# Tuning a minibinder against a Clostridium DUF177 protein

Our target was a DUF177 domain-containing protein from Clostridium: MIVNLSEITKCKNFKKEVHMCYERSPIYFDGDKIQFSKPINADGTISLIDKIVEVKLKVSTELILPCSRCLELFNYPLEFEVNEKLSTVDAEDDEISVIEGDNINVTEILENSIIMTLPTKILCKEDCKGLCQQCGANLNDTSCTCNNYDVDIRFSNLKDLFFTE

We started from this 66-residue minibinder: NMSLYKFIIYIVDRKYNKYGTFIERAYGTEKEAKRKAKRLYKKYRRMLRDEPDLMVLVKIIKLPNQ

The predicted pose of the binder on its target:
Amino acid sequence: MIVNLSEITKCKNFKKEVHMCYERSPIYFDGDKIQFSKPINADGTISLIDKIVEVKLKVSTELILPCSRCLELFNYPLEFEVNEKLSTVDAEDDEISVIEGDNINVTEILENSIIMTLPTKILCKEDCKGLCQQCGANLNDTSCTCNNYDVDIRFSNLKDLFFTE
Amino acid sequence: NMSLYKFIIYIVDRKYNKYGTFIERAYGTEKEAKRKAKRLYKKYRRMLRDEPDLMVLVKIIKLPNQ
């Protein structure tokens, strides 16, 4: 969704309701694959207040992400608000972004906000036990008999594959 | 509350291919960190004013207190 600046600036009190709902193909970012299990929904307004364009959106979707500890794919619900203030001139207010060109790309603002809101470590659950460092078993689903303190000359080639980093 | 924040500035194309990464750190409140992220966005967006096909993304990471 693209909104032309000339359309916005023609009205002293411009206000437009935004209702977006669309399916998104995966985004590949910084070596990661971000998948969407639900459409991206965004509802809100674009308004002009005192020569400042305000983009306010309530965003909801659901992602499929790997857990940072156990690597299992899980559904990650995501709801947040976008509050962006934009101007055609560089303002001293740090909260105001500068518009480059003739258009505001609302879809780009929305998708960039989704990427930037994700935490660095994402856990399938708060008490995720992760993987056994020796055999790779998911400790949330099972216990393993591996002895990680064993001075064991019986290392398998499989263990080497899981723990070579 | 005061915390250490890490700021990652990504320069990407519209397909999210990475062209560059810059890192800054600052100590402050969450409000101050969000303000700094906007300032960093403006700085790098202006640096790229002749590159309309590139995007600037600024990610804020709250680091643990030590």

Let me show you the site. One part was largely hydrophobic, built from target I27, F29, I115 and M116, with D30 and E108 at its edges, and the binder covered it with strands and a loop. The other part, an acidic target loop carrying D90, D93, D94 and E95, faced the binder's helix.

Structures and binding effects alike were evaluated by computer, not measured. Every mutation was in the binder, and each mutant was built on and compared with the reference, the best design so far.

## R39→E/I61→V

Given R39→E/I61→V, the binder was predicted to bind far worse. Its helix residue R39 had rested against target D94 in a salt bridge, while I61, on its third strand, only grazed target T120. The mutant could not be placed reliably on the target. I suspected repulsion between the new glutamate and D94, though the two mutations were not separated.

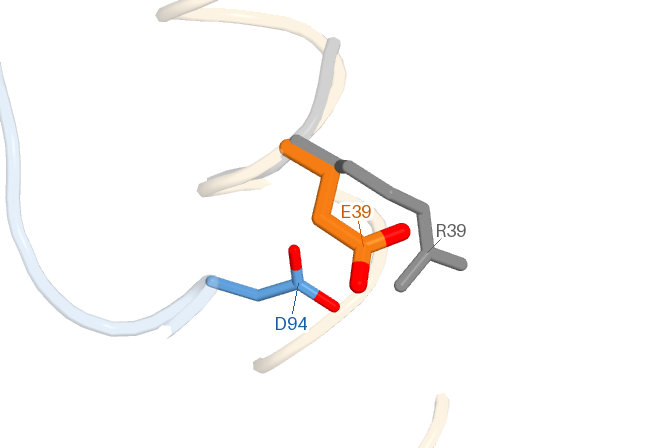
R39→E overlaid on the reference pose beside target D94, with the old side chain gray, the new one orange and target residues blue. In every panel, a dashed line is a polar contact in that particular model; the description keeps to bonds found in a majority of the models.

## Y16→H/K59→E

I'd call Y16→H/K59→E a heavy loser for predicted binding. In the binder's loop, Y16 had lain against target I27, F29 and I115 and hydrogen-bonded to N112. Binder K59, on the third strand, had bonded to the backbone of target L118. No dependable pose emerged, and either change could have been responsible: histidine offers less hydrophobic surface, and glutamate cannot donate a hydrogen bond to a backbone carbonyl.

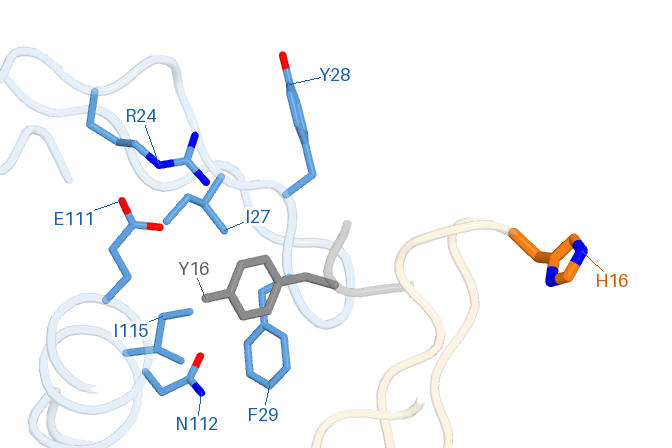
Y16→H overlaid on the reference pose, among target residues including I27, F29, N112 and I115.

## Y10→L/V58→L

If I had to sum up the prediction for Y10→L/V58→L, it would be "much worse." Y10, on the binder's first strand, had leaned on target F29 and hydrogen-bonded to D30, whereas binder V58 hardly reached target M116. The mutant's position was uncertain. Losing the tyrosine's ring and hydroxyl seemed the likelier cause, although the change at 58 might have disturbed its strand.

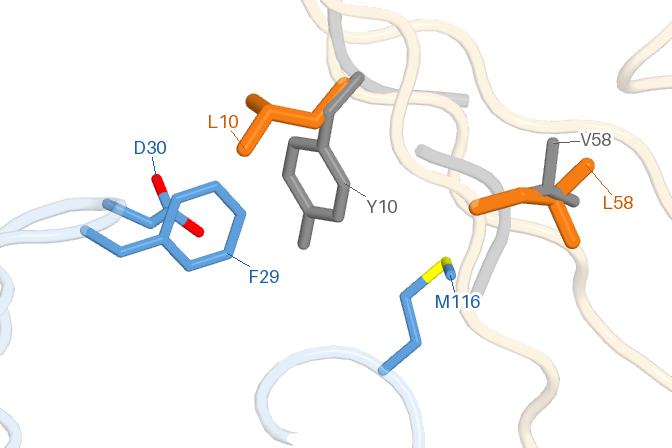
Y10→L/V58→L overlaid on the reference pose, with target F29, D30 and M116.

## R46→Q

Mutant R46→Q, assessed against the target, showed a large loss in computed affinity. Binder R46 had reached from the helix to lie against target D90 and form a salt bridge. Glutamine is polar but uncharged, and this mutation alone left no convincing complex. I inferred that the acidic loop needed a long, positive partner here.

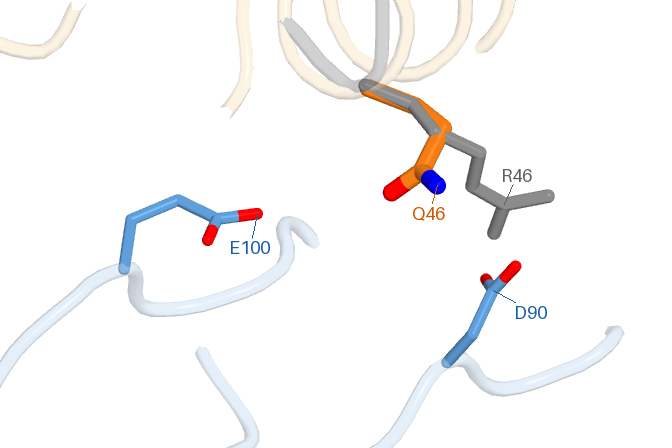
R46→Q overlaid on the reference pose, with target D90 and E100.

## K18→V/K59→L

Adding K18→V/K59→L was expected to make binding much weaker. Binder K18 had formed a salt bridge from its loop to target D30, and binder K59 had bonded to the target backbone at L118. Hydrocarbon side chains can do neither job, which may be why the mutant found no settled position. I could not divide the blame between them.

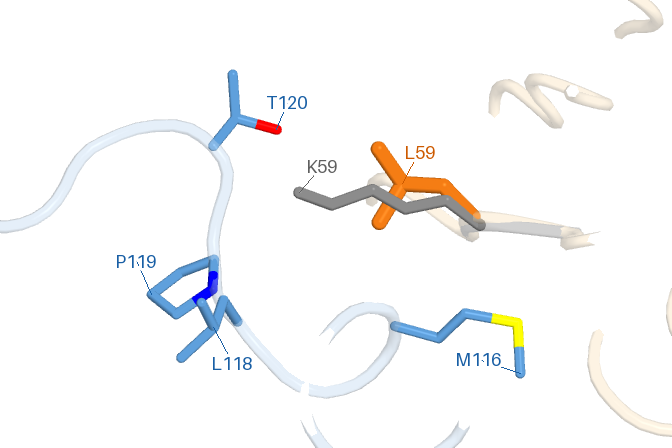
K59→L overlaid on the reference pose, with target M116, L118, P119 and T120.

## R39→H/R46→Y

R39→H/R46→Y rendered the binder, as modelled, far less potent at binding than the reference. The arginines had paired with target D94 and D90, respectively. Histidine is mostly uncharged at neutral pH and tyrosine is neutral, so both salt bridges were presumably lost, though there was no trustworthy pose to inspect.

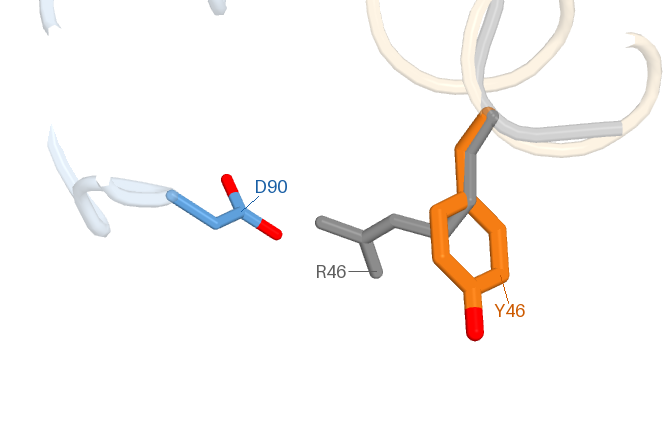
R46→Y overlaid on the reference pose, beside target D90.

## R35→T/I61→H

Given R35→T/I61→H, the binder was predicted to bind worse, though the drop was less severe than the earlier ones. Binder R35 had lain against target D94, and binder I61 had brushed target T120. Again the placement was unreliable. Threonine removed reach and charge near the acidic loop, and histidine may have suited the strand less than isoleucine. The starting design remained the reference.

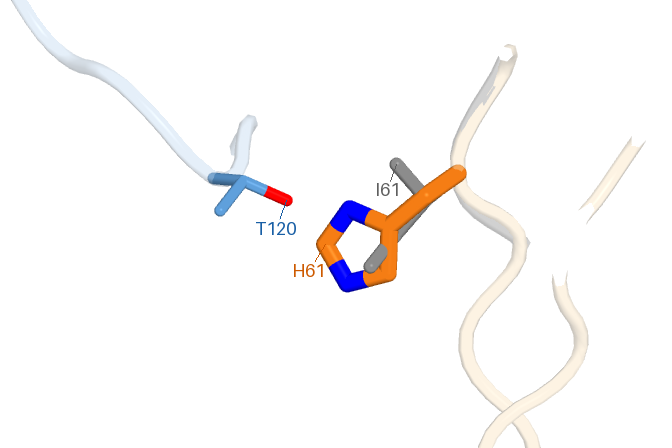
I61→H overlaid on the reference pose, beside target T120.

## K15→N/P52→K

I'd call K15→N/P52→K a winner for predicted binding, and it became the reference. Both positions lay in binder loops. Residue 15 only skimmed target Y28 before and after, and residue 52 made no lasting target contact in either form. Elsewhere, binder Y41 eased off target S97. These contacts did not explain the gain.

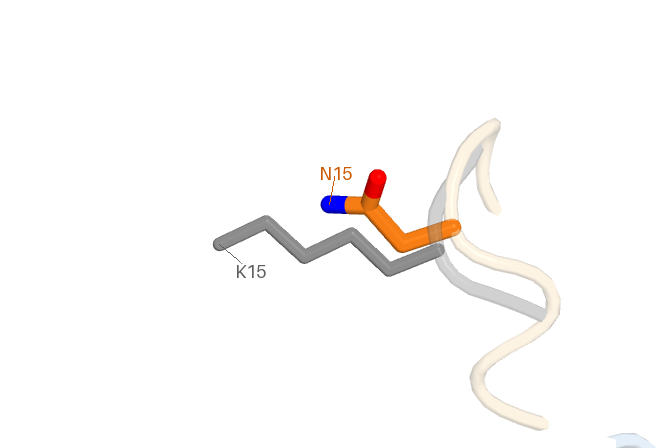
K15→N, with no target residue near enough to be drawn.

## K6→E/R14→H

In a word, the prediction for K6→E/R14→H was "better," so both were carried forward. Position 6, on the binder's first strand, had no steady target partner either way. In the binder's loop, H14 hydrogen-bonded to target E108 where R14 had made a salt bridge. Binder M55 also gained contact with target N112, while binder R35 left target D94. Perhaps the compact histidine let the surfaces settle closer, but neither mutation was tested alone.

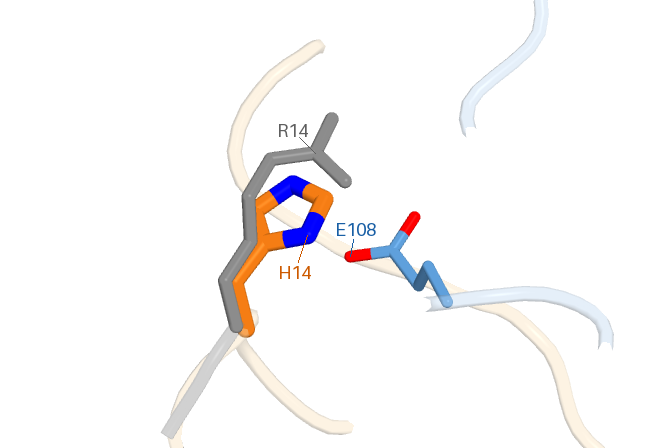
R14→H beside target E108.

## R46→H/K52→M

Mutant R46→H/K52→M showed a steep loss in computed affinity. In the reference, binder R46 still paired with target D90, and binder K52 had by now found a salt bridge with target E100. The mutant gave up both charges and had no clear binding position. That fitted the earlier result with glutamine at 46, but left the share of position 52 unknown.

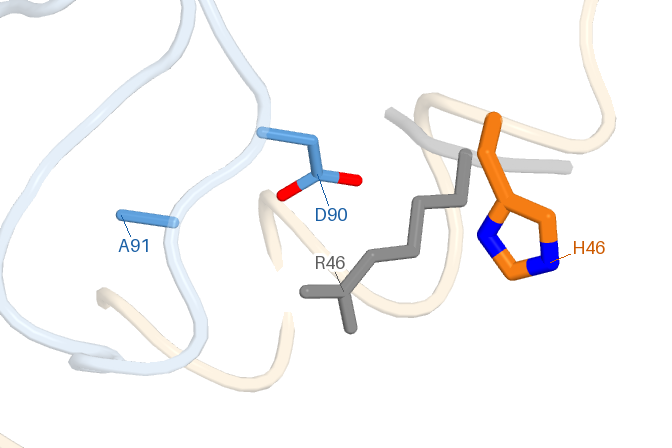
R46→H overlaid on the reference pose, with target D90 and A91.

## K59→A

Adding K59→A was expected to weaken binding greatly. In this reference, binder K59 lay along target M116. Cutting it back to a methyl group left no reliable complex, and this time no second mutation clouded the result. Lysine's long hydrocarbon stem probably mattered here, in addition to the amino group at its tip.

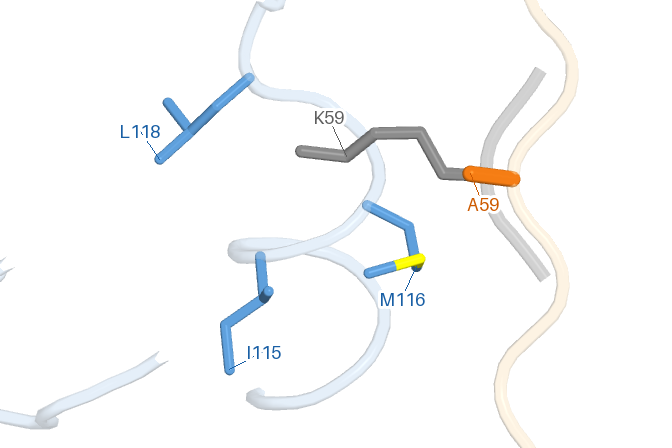
K59→A with target I115, M116 and L118.

## Y41→K

Y41→K rendered the binder, as modelled, far more potent at binding, and this mutant became the reference. On the binder's helix, Y41 had been just brushing target S97. The lysine made only glancing contact with target E84 and S97, while binder R35 came to rest on target E95. Such light contacts hardly explained so large a gain. My inference was that extra positive charge suited the acidic surroundings, even without a fixed salt bridge.

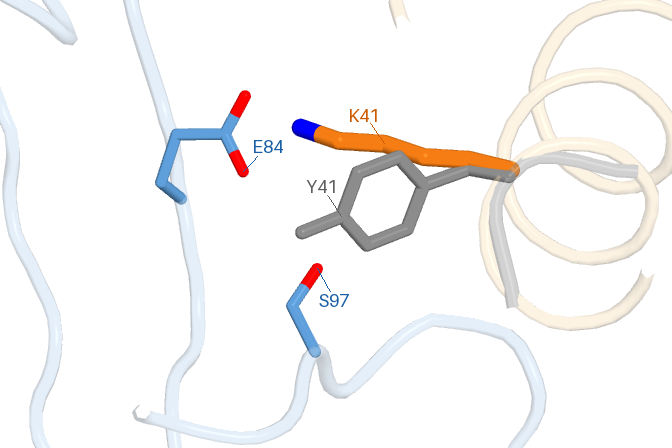
Y41→K with target E84 and S97.

## Y10→K

Given Y10→K, the binder was predicted to bind far worse. Binder Y10 had been nestled against target F29, D30 and M116. The lysine kept F29 and formed a salt bridge with D30, but lost M116. Meanwhile binder K18 lost its own bridge to D30, and binder L57 gained contact with F29. So the new salt bridge merely replaced an old one, and apparently could not pay for the missing ring.

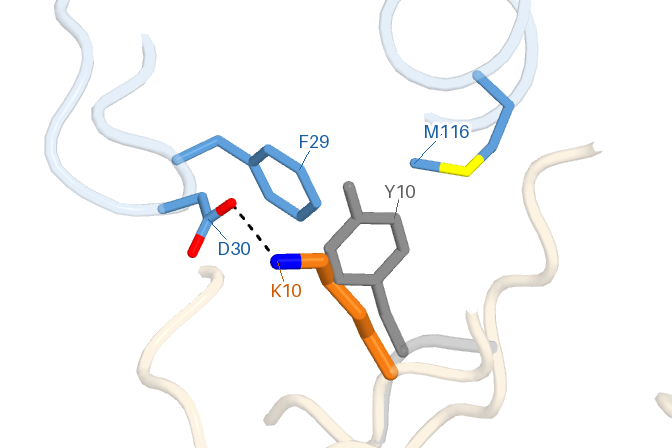
Y10→K with target F29, D30 and M116.

## Y10→M/V58→I

I'd call Y10→M/V58→I a loser for predicted binding, by a wide margin. Methionine kept the tyrosine's contacts with target F29 and M116 but not with D30, and binder residue 58 still only grazed M116. Hydrophobic contact alone seemed insufficient at position 10, although I could not exclude an effect of the isoleucine.

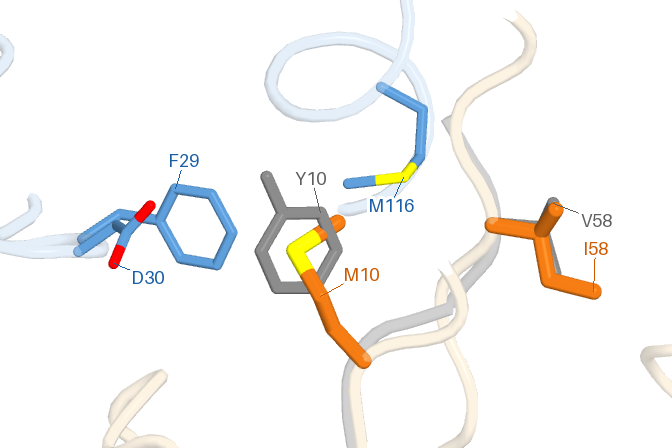
Y10→M/V58→I with target F29, D30 and M116.

## Y10→K/K59→W

Summed up briefly, the prediction for Y10→K/K59→W was "far worse." In the reference, binder K59 bonded to the backbone of target I115 and L118 while lying against M116, an arrangement that bulky tryptophan was unlikely to reproduce. The mutant could not be placed with confidence. Since Y10→K had been costly alone, the tryptophan's own effect remained unclear.

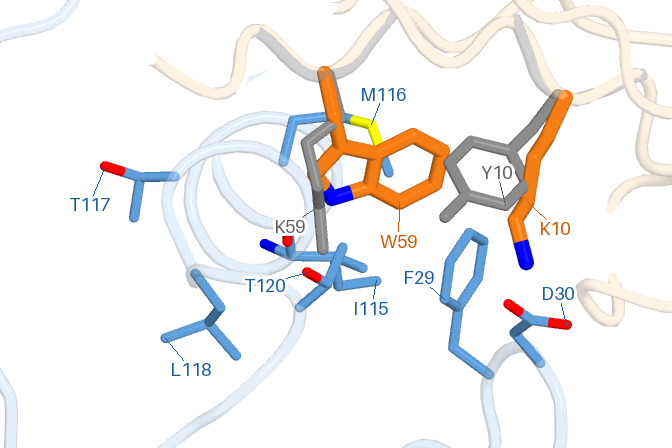
Y10→K/K59→W overlaid on the reference pose, with target residues including F29, D30, I115, M116 and L118.

## Y10→N/K59→F

Mutant Y10→N/K59→F came out with a large loss in computed affinity, and no credible pose. Asparagine was probably too small to span target F29, D30 and M116 as tyrosine had. Phenylalanine offered hydrophobic surface but no hydrogen-bond donor for the target backbone at I115 and L118. Either mutation could have done the damage.

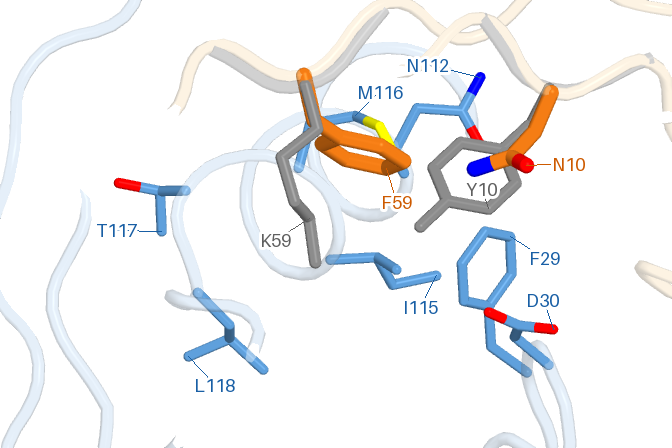
Y10→N/K59→F overlaid on the reference pose, with target residues including F29, D30, I115, M116 and L118.

## K6→E/R14→H/K15→N/Y41→K/P52→K together

The best design carried these five mutations and was predicted to bind far better than the start: NMSLYEFIIYIVDHNYNKYGTFIERAYGTEKEAKRKAKRLKKKYRRMLRDEKDLMVLVKIIKLPNQ

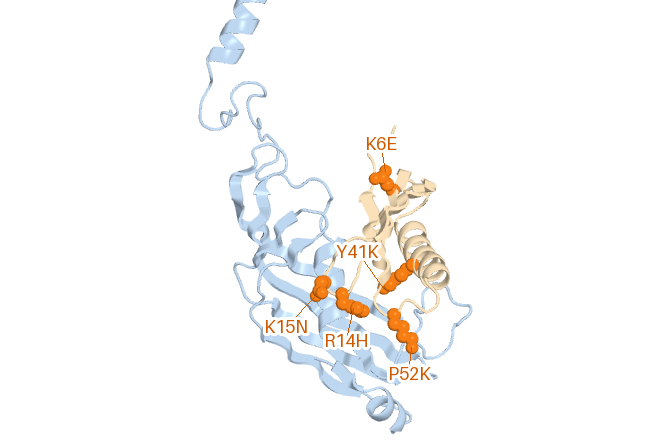
The whole final complex, with the target pale blue, the binder pale orange and side chains that differ from the start as orange spheres.

So what did this target want? Along its acidic loop, the predictions favored a helix of long, positive side chains. In the best design, binder R39 paired with target D94, binder K42 and R46 with D90, and binder R45 with nearby E100. K42 also bonded to the target loop's backbone, and binder R35 and K38 rested on target E95. The clearest evidence, from single mutations, supported arginine at 46 and lysine at 41.

Over the hydrophobic patch, the predictions favored side chains that combined packing with polar groups. These were tyrosine at binder position 10, against target F29, D30 and M116, and lysine at 59, reaching past M116 to the target backbone. Binder Y16 covered target I27, F29 and I115, though it was never changed alone. Around them, binder M55, L57 and I61 supplied packing, while binder H14 and K18 met target E108 and D30, respectively.

The changes to avoid, by these predictions, were removing or reversing the helix's positive charges and replacing binder Y10 or K59, since every mutant that did so fared worse. The modelled gains came from the edges of the interface, with those central residues left in place.